The binder covers a face of a Planctomycetota DUF1805 domain-containing protein where strands rich in nonpolar side chains meet a short helical stretch and loops bearing acidic residues. The binder is a 70-residue helical miniprotein that reaches this face through its first and third helices. All structures and reported effects on binding come from computation, not experiment.

Target sequence: MSLTKLGYSHRILETPYGPVLGCSYRWPTGQYCAIHTDQGILGCGLYDCEVATKFSMPVAIARGTPDKPLREPEDLLEAKVAEVSEAAMQAGVVPGMTGLEAIAKLLRFS

Starting binder: SDEERERRLFDRIGRMLARWAREMEKYLPPEDARQMRRLMDEAEDGDLEKIAAAIQQLLALMFFARFRNQ

Here is the predicted structure of the unmutated complex.
């Protein structure tokens, strides 16, 4: 049974800074999505940056709008980063940048 | 090749997740810690479905369960 039949899907997203792993999760009462890299995670608002900071995990949380909810990992690229863990901040990710800009910082492009 | 490049990405993500799982094990009930370890070990093989399952389980254990139990 594939994970897509259980409300999970993934795909490789090509970005100007290299490939990343896009994930989408759905269940009857909700959903979330994330982009994983080998340097950290860009996710929706269900992540917890205090937990990520405690474990030295680079995590940036993006927030959607009513017109552009975060349903698929591609949506994260245009969304605005709202929160960052300490490790993500040390990589250069700051609130207000786009998800794509955050990916660039995590993968060490300027 | 593109296939080799993608395989390397999955391997690096799997190793990063395993490192984080080892940091977290001490804060989980023993049964949950064993489950996380099994998933992380499977993810280190680079199998995409196993990496995805491990990511989902890690997120549930780290973020959703802690958030709901505060």
């Amino acid at each position: 049974m594939s994970l897509t039949k259980l409300g999970y899907s993934h795909r490789i997203l090509e970005t100007p800074y290299g490939p990343v792993l896009g994930c989408s999760y759905r269940w009857p009462t909700g959903q979330y999505c994330a982009i994983h890299t080998d340097q950290g995670i860009l996710g929706c608002g269900l992540y917890d940056c205090e937990v990520a900071t405690k474990f030295s995990m680079p995590v940036a949380i993006a927030r959607g709008t009513p017109d552009k909810p975060l349903r698929e990992p591609e949506d994260l690229l245009e969304a605005k980063v709202a929160e960052v863990s300490e490790a993500a901040m040390q990589a250069g990710v700051v609130p207000g940048m786009t998800g794509l800009e955050a990916i660039a910082k995590l993968l060490r492009f300027s | 090749s593109d296939e080799e490049r993608e395989r390397r990405l999955f391997d690096r993500i799997g190793r990063m997740l395993a490192r984080w799982a080892r940091e977290m094990e001490k804060y989980l009930p023993p049964e949950d810690a064993r489950q996380m370890r099994r998933l992380m070990d499977e993810a280190e093989d680079g199998d995409l479905e196993k990496i995805a399952a491990a990511i989902q389980q890690l997120l549930a254990l780290m973020f959703f369960a802690r958030f709901r139990n505060q």

Each step mutates the running best, initially the starting binder, and is compared with it. Target residues are identified as such; all others belong to the binder.

Step 1 is R5→F, at a first-helix arginine that forms a salt bridge with target E14. The variant scores below the starting binder and has no reliably modelled binding mode. An aromatic ring may be poorly suited to this site beside a carboxylate.

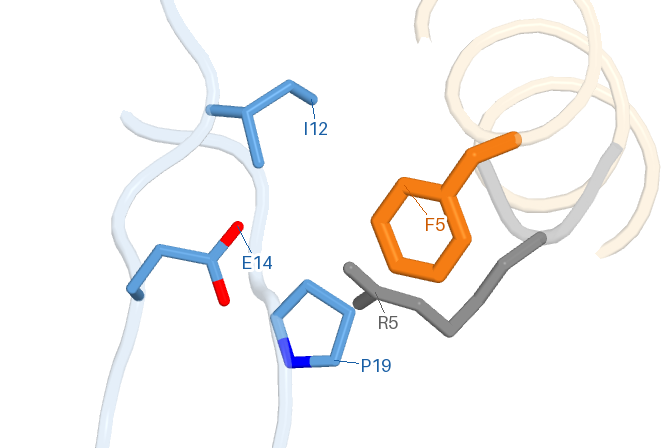
R5→F near target I12, E14 and P19, with the old side chain gray, the new one orange and target residues blue. Here and below, any dashes link polar atoms that lie close in one sampled model; the text follows the consensus of the predictions, so the two can differ.

Step 2 combines D2→P/E4→A/M62→L/F64→T. D2 and E4 make no persistent contact, while in the third helix M62 rests on target M57 and F64 on target L46. Predicted affinity is essentially unchanged, and the set is not kept. L62 only grazes target V51 and the other three stay clear of the target, so the lost contacts seem dispensable here, unless opposing effects cancel.

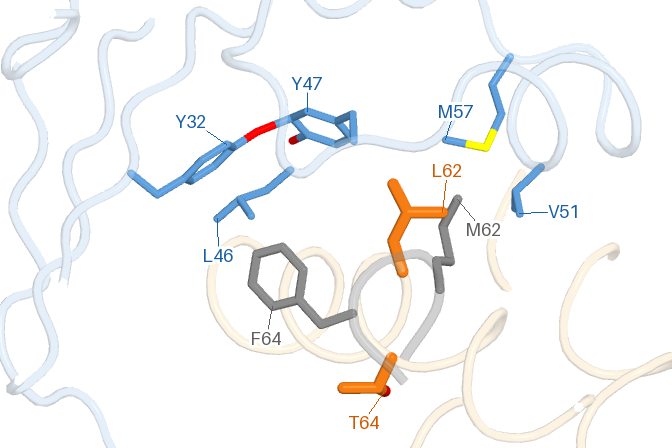
M62→L/F64→T with target Y32, L46, Y47, V51 and M57.

In step 3, R66→K alters a loop residue with no consistent target contact. The result scores level with the starting binder, which stays. Lysine keeps the charge and likewise finds no partner.

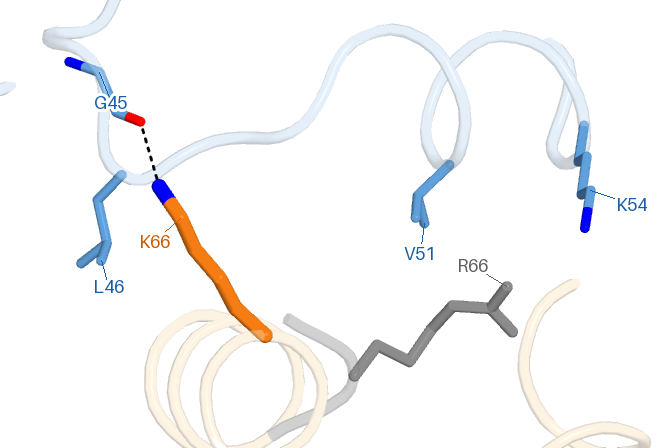
R66→K with target G45, L46, V51 and K54.

Step 4 introduces E6→Y/I13→M/F63→N/R66→Q. E6 lies against target I12, I13 against target L21, H36 and T37, and F63 against target Y47; R66 is free. Predicted affinity is lower, and the binder's placement becomes uncertain. Disturbing three packing residues at once is a plausible cause, but their shares cannot be separated.

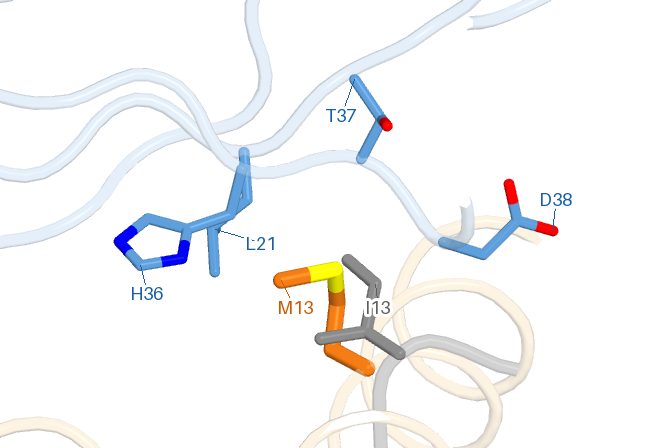
I13→M with target L21, H36, T37 and D38.

Step 5, R5→Q, replaces the partner of target E14 with a neutral polar residue. It scores about the same as the starting binder and is not adopted. Q5 makes no lasting contact, F64 gains target M1, and F63 loses target Y47. The salt bridge thus appears optional, which suggests that the problem in step 1 is the phenylalanine itself.

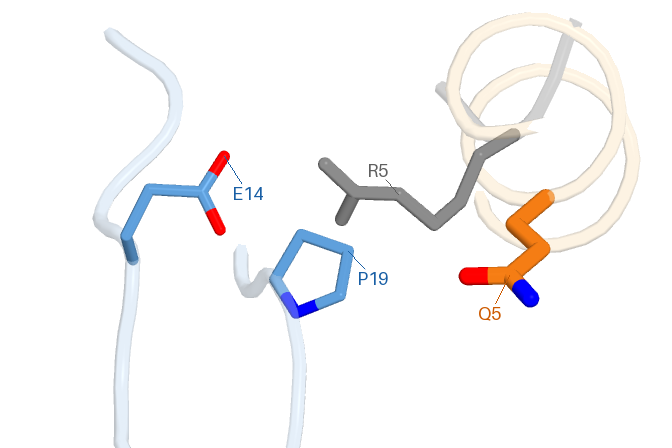
R5→Q with target E14 and P19.

Step 6 makes A60→I at a third-helix position that does not regularly touch the target. The variant scores above the starting binder and becomes the running best. I60 also lacks a stable target contact, so the contacts leave the gain unexplained.

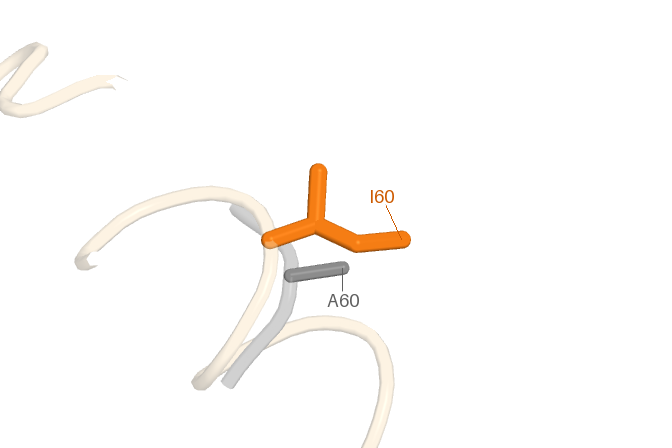
A60→I, with no target residue close enough to be drawn.

In step 7, F10→L changes a first-helix ring that lies on target I12 and L21. Predicted affinity is higher, and the mutation is carried forward. L10 retains only target L21. A smaller aliphatic side chain may let the helix settle more comfortably against these strands.

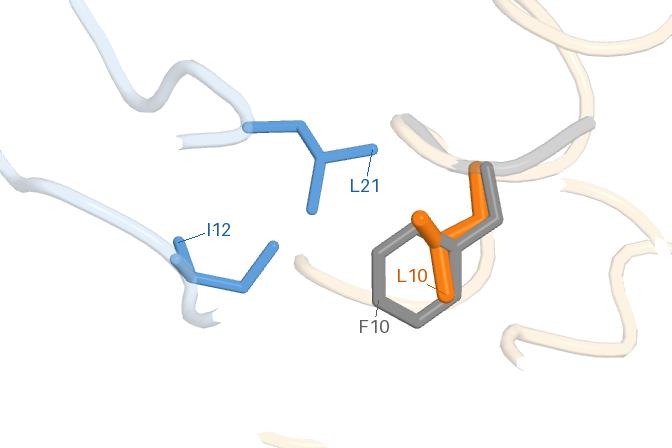
F10→L with target I12 and L21.

Step 8 tests I13→M alone, where isoleucine contacts target L21, H36, T37 and D38. The design scores far below the running best. M13 keeps only target L21 and H36. Although M16 and A52 each gain a contact, L10, L58 and M62 each lose one. The compact, branched isoleucine probably seats the helix in a way that flexible methionine cannot, which may also bear on step 4.

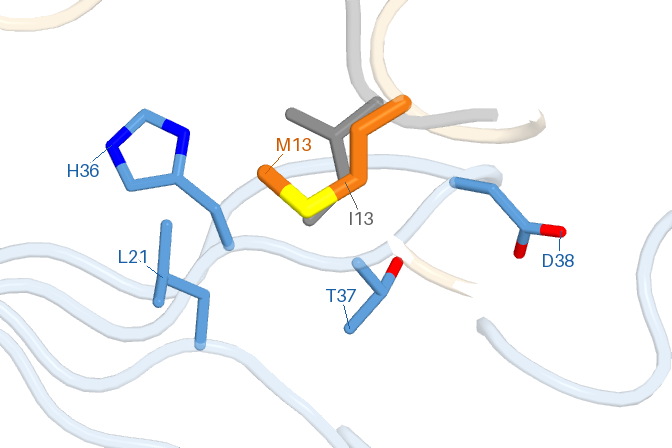
I13→M with target L21, H36, T37 and D38.

Step 9 is E6→R/W20→F/A52→V/R66→L. E6 touches target I12, W20 spans target I41, M57 and P58, A52 meets target Y8, and R66 now pairs with target D48. Predicted affinity is lower. R6 keeps its contact and V52 adds target H10, but F20 reaches only target M57, and L66 touches target D48 without a salt bridge. The smaller ring and the lost charge pair are both possible causes.

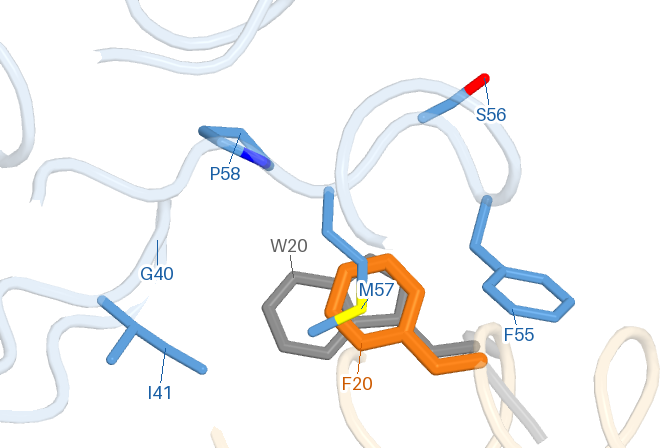
W20→F with target G40, I41, F55, S56, M57 and P58.

Step 10 pairs R12→K/L58→M. R12 forms a salt bridge with target D38, and L58 sits against target M57. The pair scores below the running best. K12 preserves the bridge, whereas M58 scarcely reaches target M57, and L10 loses target L21. Looser packing may be responsible, though neither mutation is isolated.

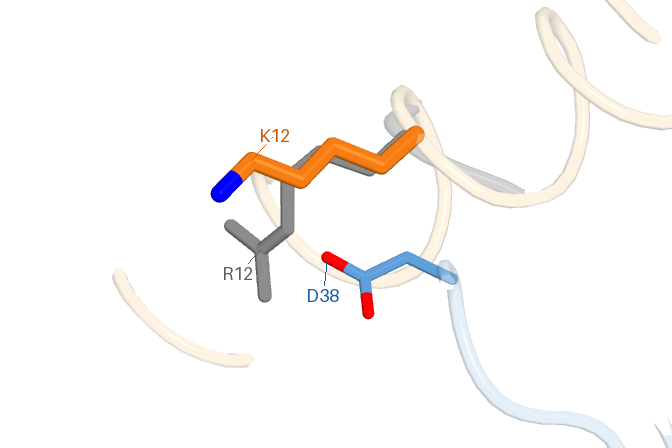
R12→K beside target D38.

In step 11, W20→R replaces the indole covering target I41, M57 and P58. Predicted affinity drops. R20 hydrogen-bonds to the backbone of target F55 and S56 and touches target S56 and M57, but leaves target I41 and P58. Polar bonds apparently do not make up for a broad ring on this nonpolar patch, a reading that also fits F20 in step 9.

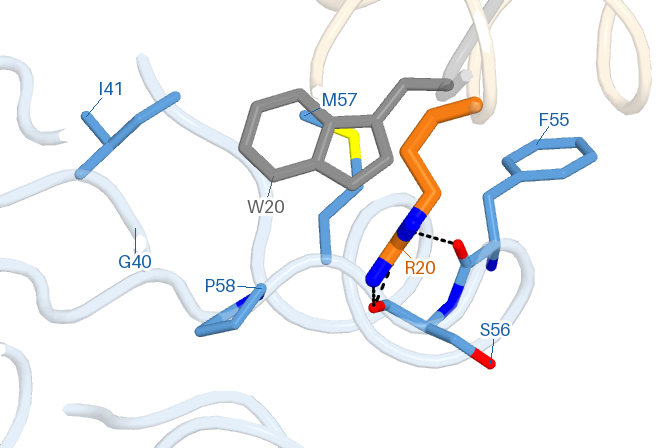
W20→R with target G40, I41, F55, S56, M57 and P58.

Step 12, L58→S, shortens the third-helix side chain that meets target M57. The variant scores below the running best. S58 has no dependable contact, and although E23 and A52 gain contacts, E6 comes close to the like-charged target E14. As with M58, a weaker hold on target M57 is a likely reason.

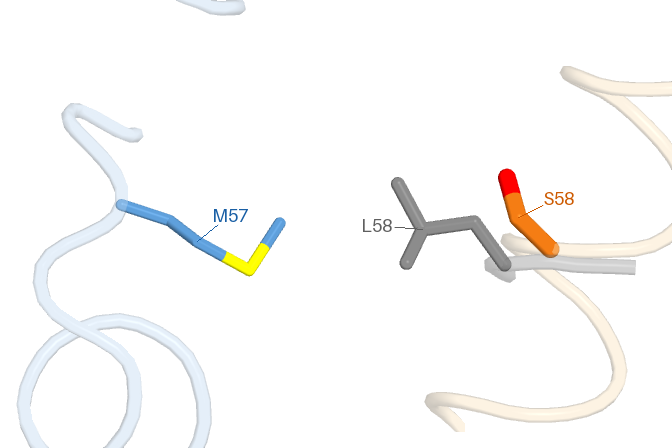
L58→S beside target M57.

Step 13 applies Y27→L/L48→F. Y27 lies on target K54 and F55, and L48 on target H10 and L21. Predicted affinity is lower. L27 keeps only target F55, while F48 has the same partners as leucine. Either lost aromatic packing at 27 or added bulk at 48 could account for this.

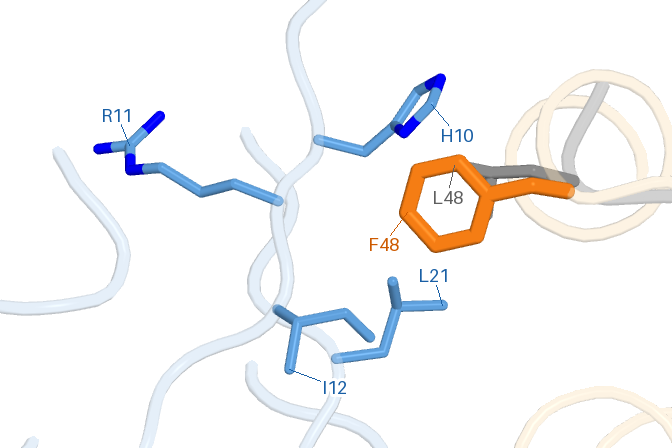
L48→F with target H10, R11, I12 and L21.

Step 14 combines E4→A/L59→S. E4 has no regular partner, and L59 presses against target Y32 and Y47. The design scores far above the running best and replaces it. S59 hydrogen-bonds to target H36 and Y47, and the binder shifts: R5, R8 and L9 reach target F109, while I13 loses target L21, W20 loses target I41 and Y27 loses target K54. A small hydroxyl plausibly suits these polar ring groups better than leucine does. A4 makes no contact, so serine is the likelier source, although it is not tested alone.

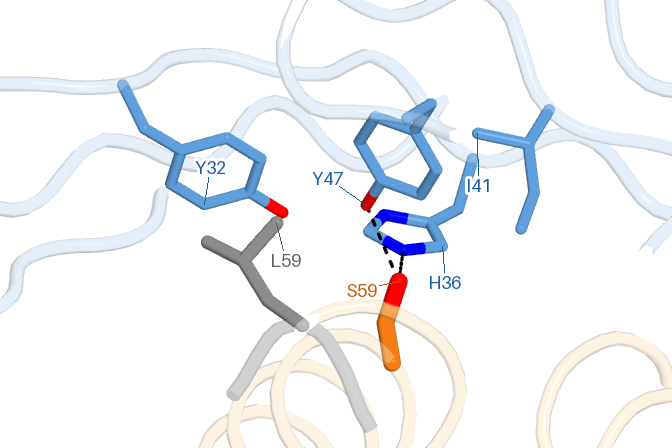
L59→S with target Y32, H36, I41 and Y47, the old binder overlaid on the new pose.

Step 15 makes F64→T, where the ring now touches target Y32 and L46. Predicted affinity is higher, and T64 is retained. Threonine keeps target L46, I60 gains that same residue, and F63 loses target V59. Less bulk may let the helix approach more closely. The same mutation belongs to the neutral set in step 2, so its value may depend on the shifted pose or on the accompanying changes.

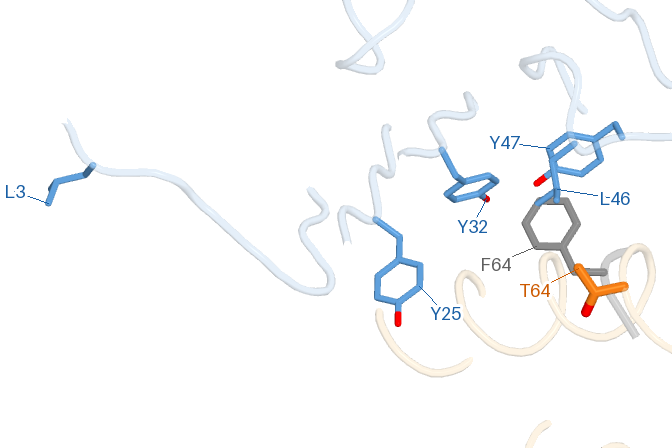
F64→T with target L3, Y25, Y32, L46 and Y47.

In step 16, L9→W enlarges a first-helix residue that contacts target P19, V20 and F109. The variant scores far below the running best. W9 holds only target P19, R5 and R8 lose target F109, and R5 also loses target P19. The indole is probably too large and displaces this end of the helix.

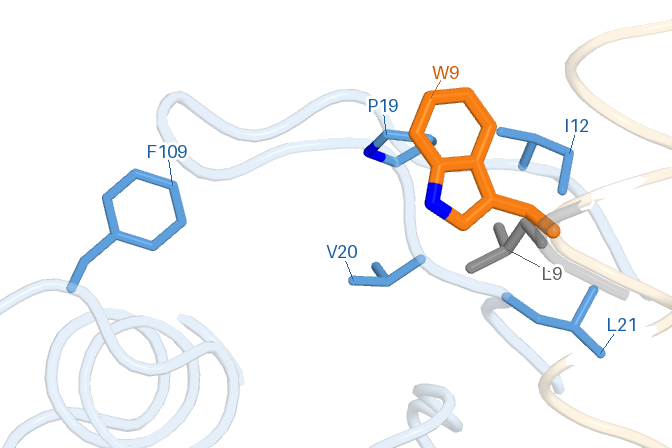
L9→W with target I12, P19, V20, L21 and F109.

Step 17 introduces R5→I/L9→W/R12→K/F63→R. R5 and R12 form salt bridges with target E14 and D38, L9 sits as before, and F63 contacts target Y47, D48, V51, A52 and M57. Predicted affinity is far lower, and no trustworthy binding mode emerges. W9 could suffice, given step 16, though placing a charge in the largely nonpolar site of F63 may contribute.

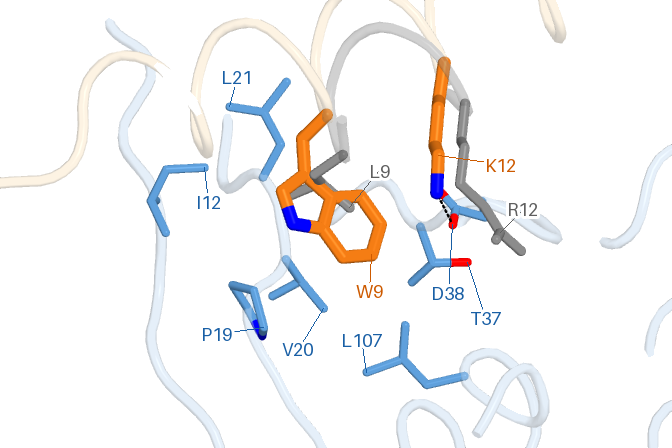
L9→W/R12→K with target I12, P19, V20, L21, T37, D38 and L107.

Step 18 is G14→A/E49→D/A53→T/Q56→V. G14 makes no sustained contact, E49 hydrogen-bonds to target H10, and A53 brushes that histidine. Q56 touches target Y8 and C23 and bonds to the backbone of target S24. The set scores above the running best and is kept. V56 contacts target L3, Y8, C23 and Y32, D49 keeps its hydrogen bond and adds packing on target H10, and T53 grazes target Y8 and H10. Q57 gains target L3, while R5 and R8 release target F109. Wider nonpolar packing by valine may help, as may helix stabilization by A14, which stays off the target; no single mutation can be credited.

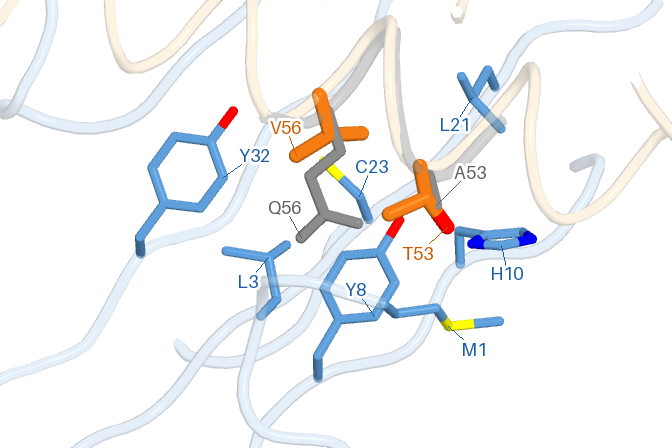
Q56→V/A53→T with target M1, L3, Y8, H10, L21, C23 and Y32.

This design is the best overall. It carries E4→A/F10→L/G14→A/E49→D/A53→T/Q56→V/L59→S/A60→I/F64→T, scores far above the starting binder, and has a confidently predicted interface.

Final binder: SDEARERRLLDRIARMLARWAREMEKYLPPEDARQMRRLMDEAEDGDLDKIATAIVQLSILMFTARFRNQ

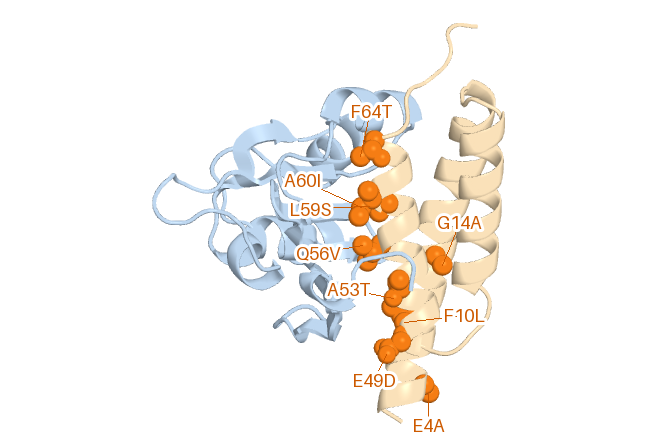
The final complex, with the target pale blue, the binder pale orange and side chains that differ from the start as orange spheres.

Along the first helix, the predictions favor moderately sized aliphatic residues against the target's strands: L9 on target P19 and V20, L10 on target L21, and branched I13 on target H36, T37 and D38. They favor the broad ring of W20 over target M57 and P58. The best design also covers target F55 with M24 and Y27 and pairs R12 with target D38, while the bridge from R5 to target E14 appears replaceable.

Along the third helix, they favor a small hydrogen-bonding residue at 59 for target H36 and Y47, isoleucine at 60, threonine at 64 beside target L46, and leucine rather than serine at 58. With less direct evidence, they support V56 among target L3, Y8, C23 and Y32, D49 at target H10, and F63 among target Y47, V51 and M57. The substitutions to avoid are phenylalanine at 5, tryptophan at 9, methionine at 13 and arginine at 20. Overall, the predictions favor side chains that fit each site closely over those that simply add bulk.